Editing a minibinder against a Pirellulaceae protein

The target is a carboxypeptidase regulatory-like domain-containing protein from Pirellulaceae.

Target sequence: MTQKTYTSKRSAFLFSAIACLSTFSLGCSDAPSVGTVEGTVSLNGKPYDDAAVMFLDSTTGQAAGTDIGDGGQFALKDPIPTGTYNVYLAPRTVPMEEGSPEAVKIDESVPEKYWNETTTDIQAVVSEGENSVTIELMKS

Starting binder sequence: SEEAALRALLASFEKYSTFKAGAILRWYRFRLSEALKDPRATERRKRRLRRIVEYLEGLIARKEAAAQ

All structures and outcomes here come from computer predictions of the binding interface, not from measurements.

Round 1 makes R48M in the binder's third helix, where R48 forms a salt bridge with target E102. Applied to the starting design, our first baseline, the edit yields about the same predicted binding. Methionine rests against target P101, while binder L6 reaches P101 and binder Y28 gains a hydrogen bond to the E102 backbone. These gains may offset the lost salt bridge. The baseline stays.

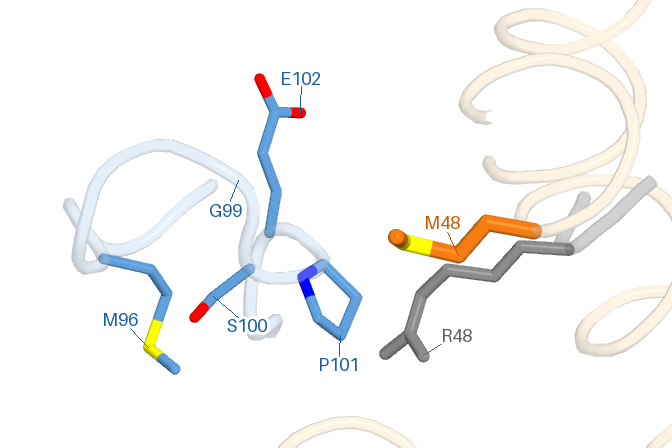
R48M near target P101 and E102, with the old side chain gray, the new one orange and target residues blue. Each close-up shows one of several predicted models, with close polar atoms joined by dashes; the description keeps to bonds found in a majority of the models.

Round 2 makes R26P+E34D in the second helix. Binder R26 hydrogen-bonds to the backbone of target W115, touches N116 and pairs with E117, while binder E34 has no steady contact. Given these edits, the binder is predicted to bind worse. The model cannot place it reliably. Losing the arginine's polar contacts may be responsible, and proline can also strain a helix, but the edits are not tested separately.

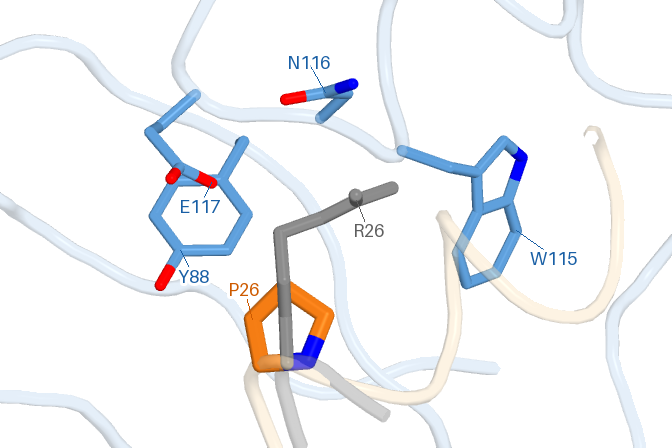
R26P laid onto the earlier design's pose, near target Y88, W115, N116 and E117.

Round 3 makes L9E+R31Y. Binder L9, in the first helix, lies against target E102, and binder R31, in the second, forms a salt bridge with it. With both edits in place, the binder is predicted to underperform the baseline. No dependable pose emerges. The pair removes a positive charge and adds a negative one beside a glutamate, so repulsion is a plausible cause.

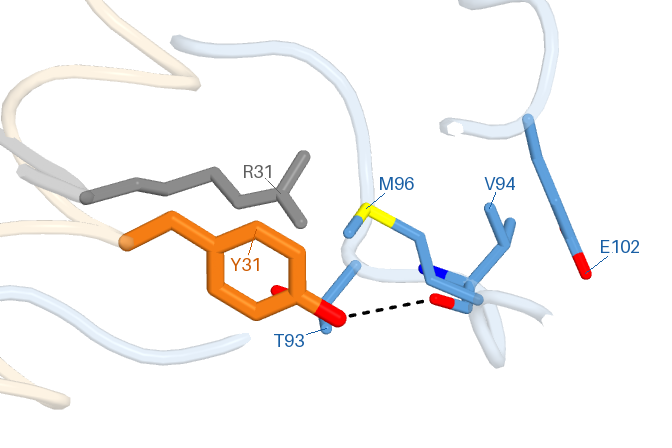
R31Y near target T93, V94, M96 and E102.

Round 4 makes K20W in the second helix. Binder K20 lies along target I106 and E108 and forms a salt bridge with E108. The predicted effect is strongly favorable. Tryptophan keeps contact with both residues and also reaches target W115, while binder A23 takes over from W27 against target P91. The broad ring probably buries enough nonpolar surface to more than repay the lost charge pair. K20W joins the baseline.

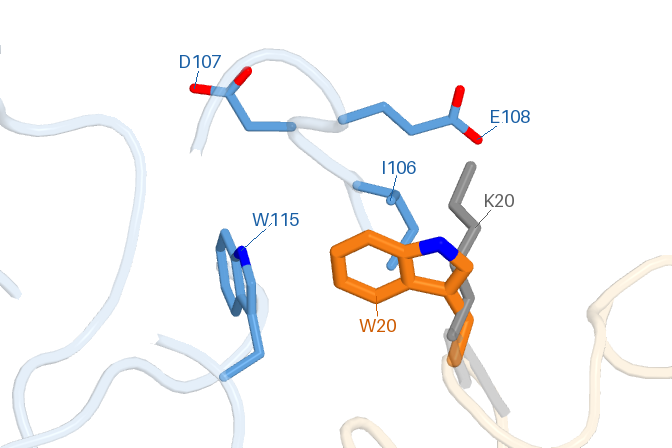
K20W among target I106, D107, E108 and W115.

Round 5 makes W20Y+Y28F. Binder W20 spans target I106, E108 and W115, while binder Y28 touches V104 and E102 and hydrogen-bonds to the latter. These edits yield a much looser predicted binder. Y20 no longer reaches W115, and F28, lacking the hydroxyl, keeps only V104. Both residues remain aromatic, so ring size, the hydrogen bond or both may matter.

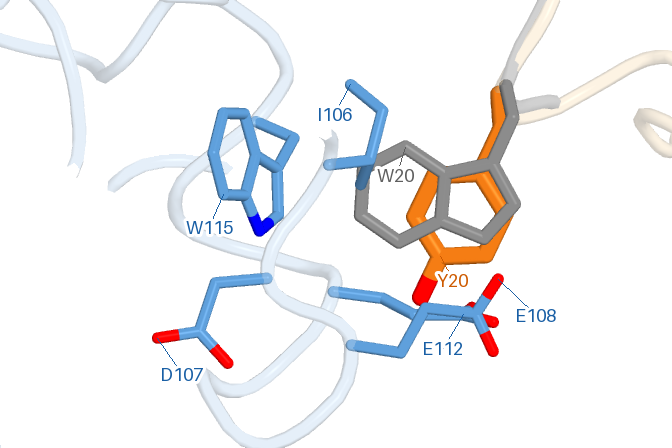
W20Y near target I106, E108, E112 and W115.

Round 6 makes W20L+R31S, replacing the binder's ring against target I106, E108 and W115 and one of its salt bridges to E102. Given this pair, the binder is expected to bind far worse. The pose shifts: L20 touches I106, E112 and W115, S31 finds no steady partner, and binder F19 loses W115. Leucine may be too small to hold the arrangement, though the missing charge could equally be the cause.

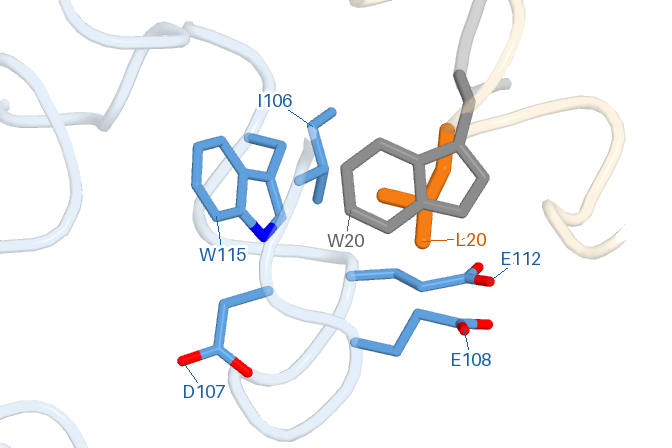
W20L near target I106, E108, E112 and W115.

Round 7 makes A5L+F19Y. Binder A5, in the first helix, sits against target P101, and binder F19, in the second, leans on E112 and W115 of a target helix. With these edits, the binder is predicted to fall far below the baseline. L5 only grazes target S100. Y19 keeps its neighbors and adds a hydrogen bond to the E112 backbone, but binder A23 and I24 lose target P91. Either bulkier residue might nudge the helices out of their fit.

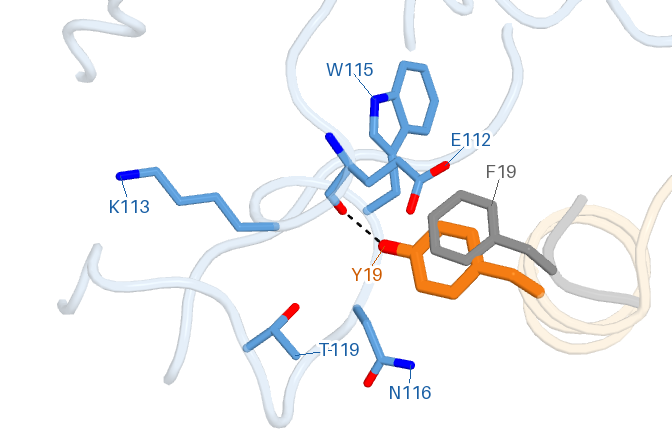
F19Y, made alongside A5L, near target E112, W115 and N116.

Round 8 makes F19Y alone, adding a hydroxyl to the binder ring that meets target E112 and W115. The predicted effect is unfavorable. Y19 again bonds to the E112 backbone, and binder W27 gains a hydrogen bond to target P91, so the contacts do not explain the decline. Perhaps the hydroxyl gives up water at a cost that its new bond cannot repay. The larger drop in round 7 suggests that A5L does additional harm there.

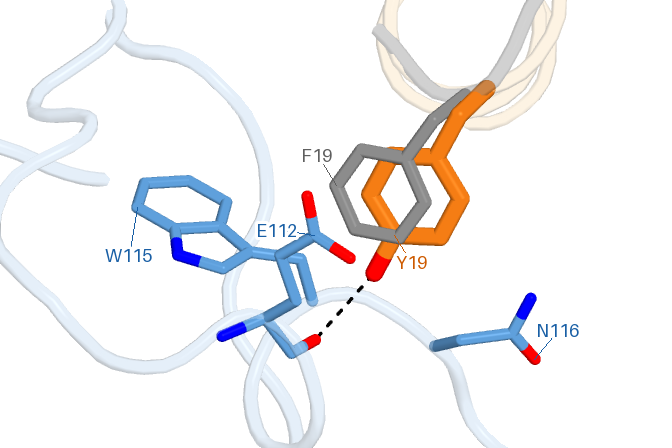
F19Y alone, near target E112, W115 and N116.

Round 9 makes F19V+F30L. Binder F19 meets target E112 and W115, while F30, further along the same helix, covers target M54, A64 and G65. Applied together, the edits yield much weaker predicted binding. The pose moves, V19 retains only E112, and L30 has no steady contact. Flat rings probably cover these surfaces in a way that smaller, branched side chains cannot, though the blame cannot be divided.

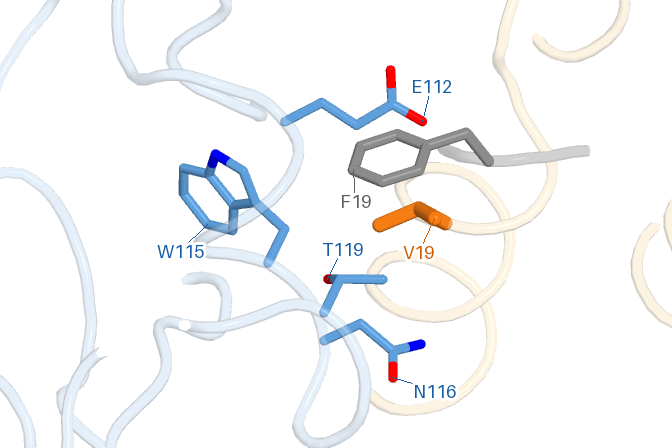
F19V near target E112, W115, N116 and T119.

Round 10 makes F19L+R31Q, changing the binder's ring against target E112 and W115 and its arginine paired with E102. Given both, the binder is predicted to bind far less well. L19 loses W115, Q31 makes no lasting contact, and binder Y28 lets go of E102. Two separate patches are affected, and either could account for the result.

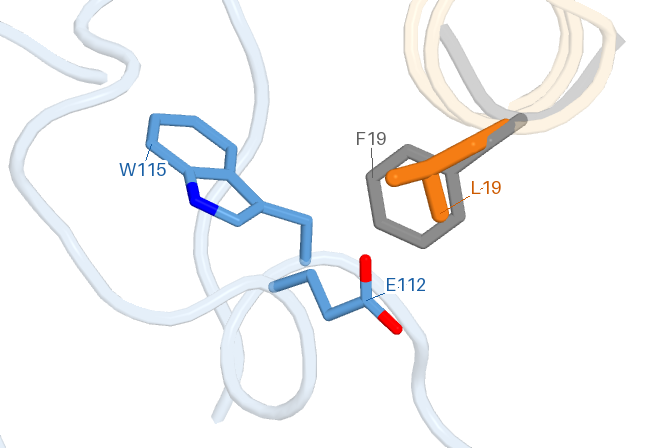
F19L, made alongside R31Q, near target E112 and W115.

Round 11 makes F19L alone, so only the binder residue facing target E112 and W115 changes. With this edit, the binder is predicted to underperform the baseline by a wide margin. Leucine again misses W115, and binder Y28 loses its hydrogen bond to target E102 even with R31 present. Being hydrophobic is apparently not enough at position 19. Since F19L suffices for a large loss, round 10 says little about R31Q.

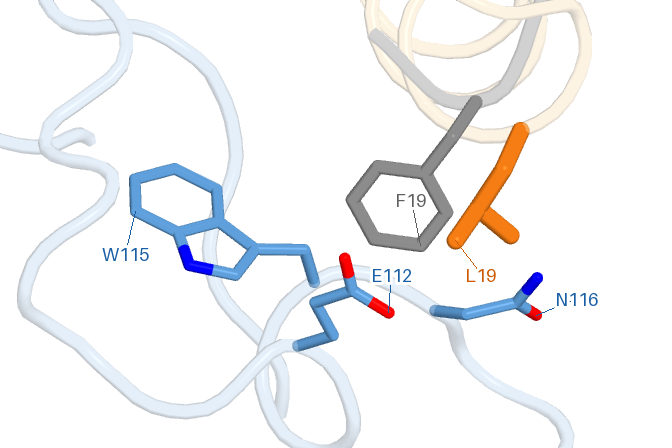
F19L alone, near target E112, W115 and N116.

Round 12 makes R26P+E34D on the baseline carrying W20. Binder R26 still engages target W115, N116 and E117, and binder E34 still lacks a steady partner. The predicted effect is favorable. P26 settles against target Y88, and D34 forms a salt bridge with K77, though it also lies near the like-charged D78. Binder W27 gains target G65 and T66, and Y28 gains T93, while F30 loses M54.

The same pair fares worse in round 2, and the only sequence difference is K20W. The tryptophan may anchor the helix well enough for it to give up the arginine's contacts and settle against the target's strands. Neither new edit can be credited alone, and both join the baseline.

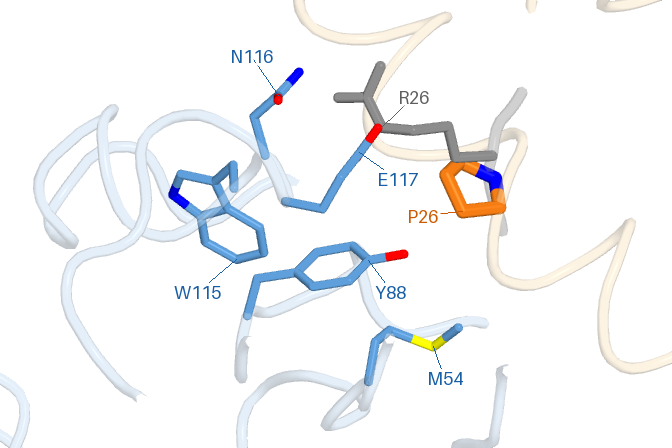
R26P near target M54, Y88, W115, N116 and E117.

Round 13 makes A5Y+W20L. Binder A5 touches target P101, and binder W20 now contacts P91 as well as I106, E108 and W115. The pair yields a far looser predicted binder. Its position on the target becomes uncertain. As in round 6, leucine may fail to fill the tryptophan's place, but a tyrosine crowding P101 is another possibility.

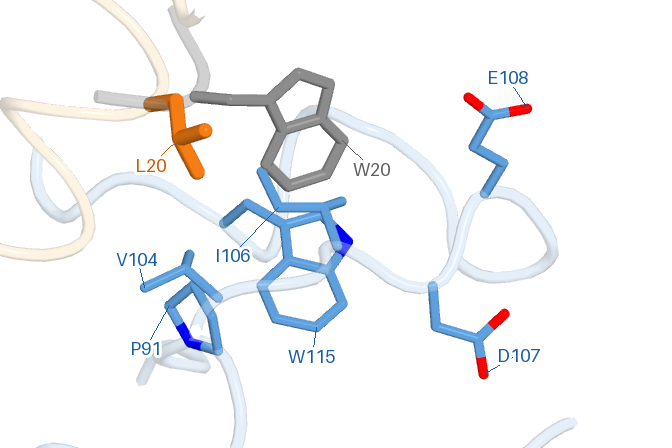
W20L near target P91, V104, I106, E108 and W115.

Round 14 makes F13W in the first helix, where binder F13 just brushes target V104. Given this edit, the binder is expected to bind worse. W13 makes fuller contact with V104, but binder Y28 loses its close packing with target E102, and binder R48 trades its E102 salt bridge for contact with P101. That bridge appears dispensable in round 1, so the cost may lie in a broader disturbance around E102.

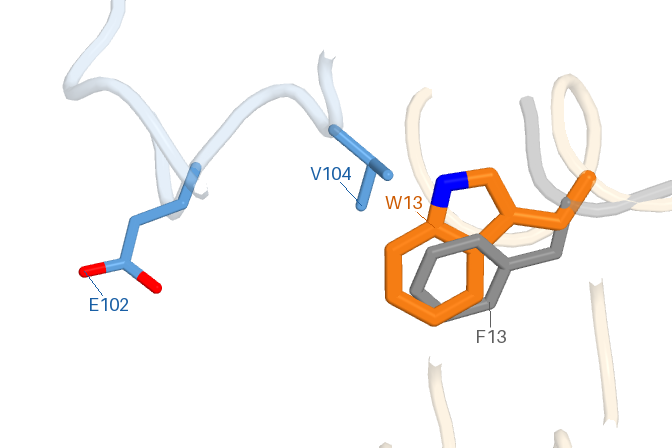
F13W near target E102 and V104.

Round 15 makes W20Q+P26Y. Binder W20 lies among target P91, I106, E108 and W115, and binder P26 rests on Y88. With these edits, the binder is predicted to trail the baseline badly. The model finds no reliable placement. Glutamine offers little of tryptophan's nonpolar surface, and tyrosine may not fit where the compact proline sits.

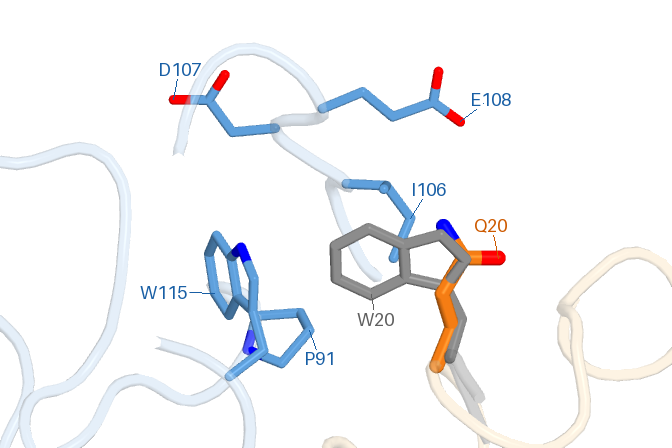
W20Q laid onto the earlier design's pose, near target P91, I106, E108 and W115.

Round 16 makes F19H, changing the binder ring beside target E112 and W115. The predicted effect is strongly unfavorable. No trustworthy pose remains to inspect. Histidine is aromatic but smaller and more polar, and together with the tyrosine and leucine results this suggests that the site prefers a full-sized, wholly nonpolar ring.

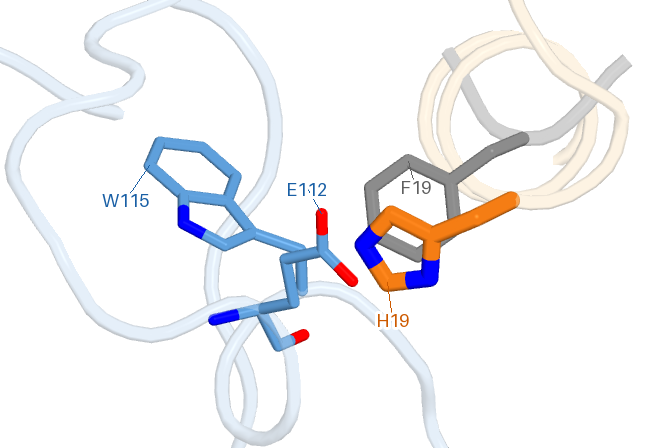
F19H near target E112 and W115.

The best design overall comes from round 12 and carries K20W+R26P+E34D. It is predicted to bind far better than the starting design, with a confidently modelled interface.

Final binder sequence: SEEAALRALLASFEKYSTFWAGAILPWYRFRLSDALKDPRATERRKRRLRRIVEYLEGLIARKEAAAQ

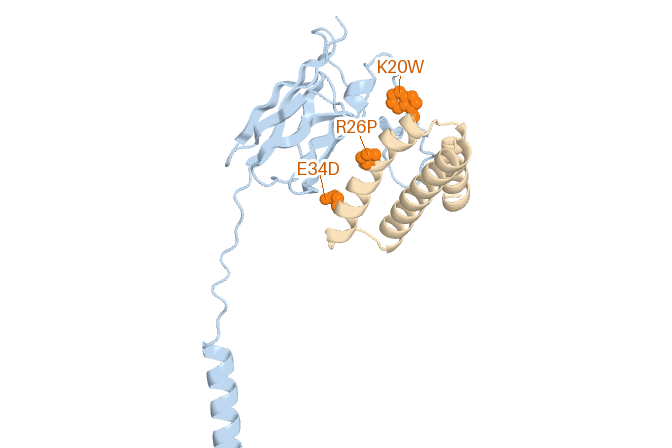
The whole final complex, with the target pale blue, the binder pale orange and the side chains that differ from the start as orange spheres.

Against this target, the predictions favor an interface carried by the binder's second helix. The clearest preferences are phenylalanine at 19, against target E112 and W115, and tryptophan at 20, spanning P91, I106, E108 and W115. Binder W27 and F30 cover the target's strands around G65, though neither is tested alone. With W20 present, the predictions also favor proline at 26, against target Y88, together with aspartate at 34, paired with K77.

Around target E102, they favor keeping the hydroxyl of binder Y28 and the positive charge of R31, although that evidence comes from paired edits. Binder position 48 appears more tolerant, accepting methionine in the starting design. The changes to avoid are smaller or more polar residues at 19 and 20, tryptophan at 13, and probably extra bulk at 5 or a negative charge at 9.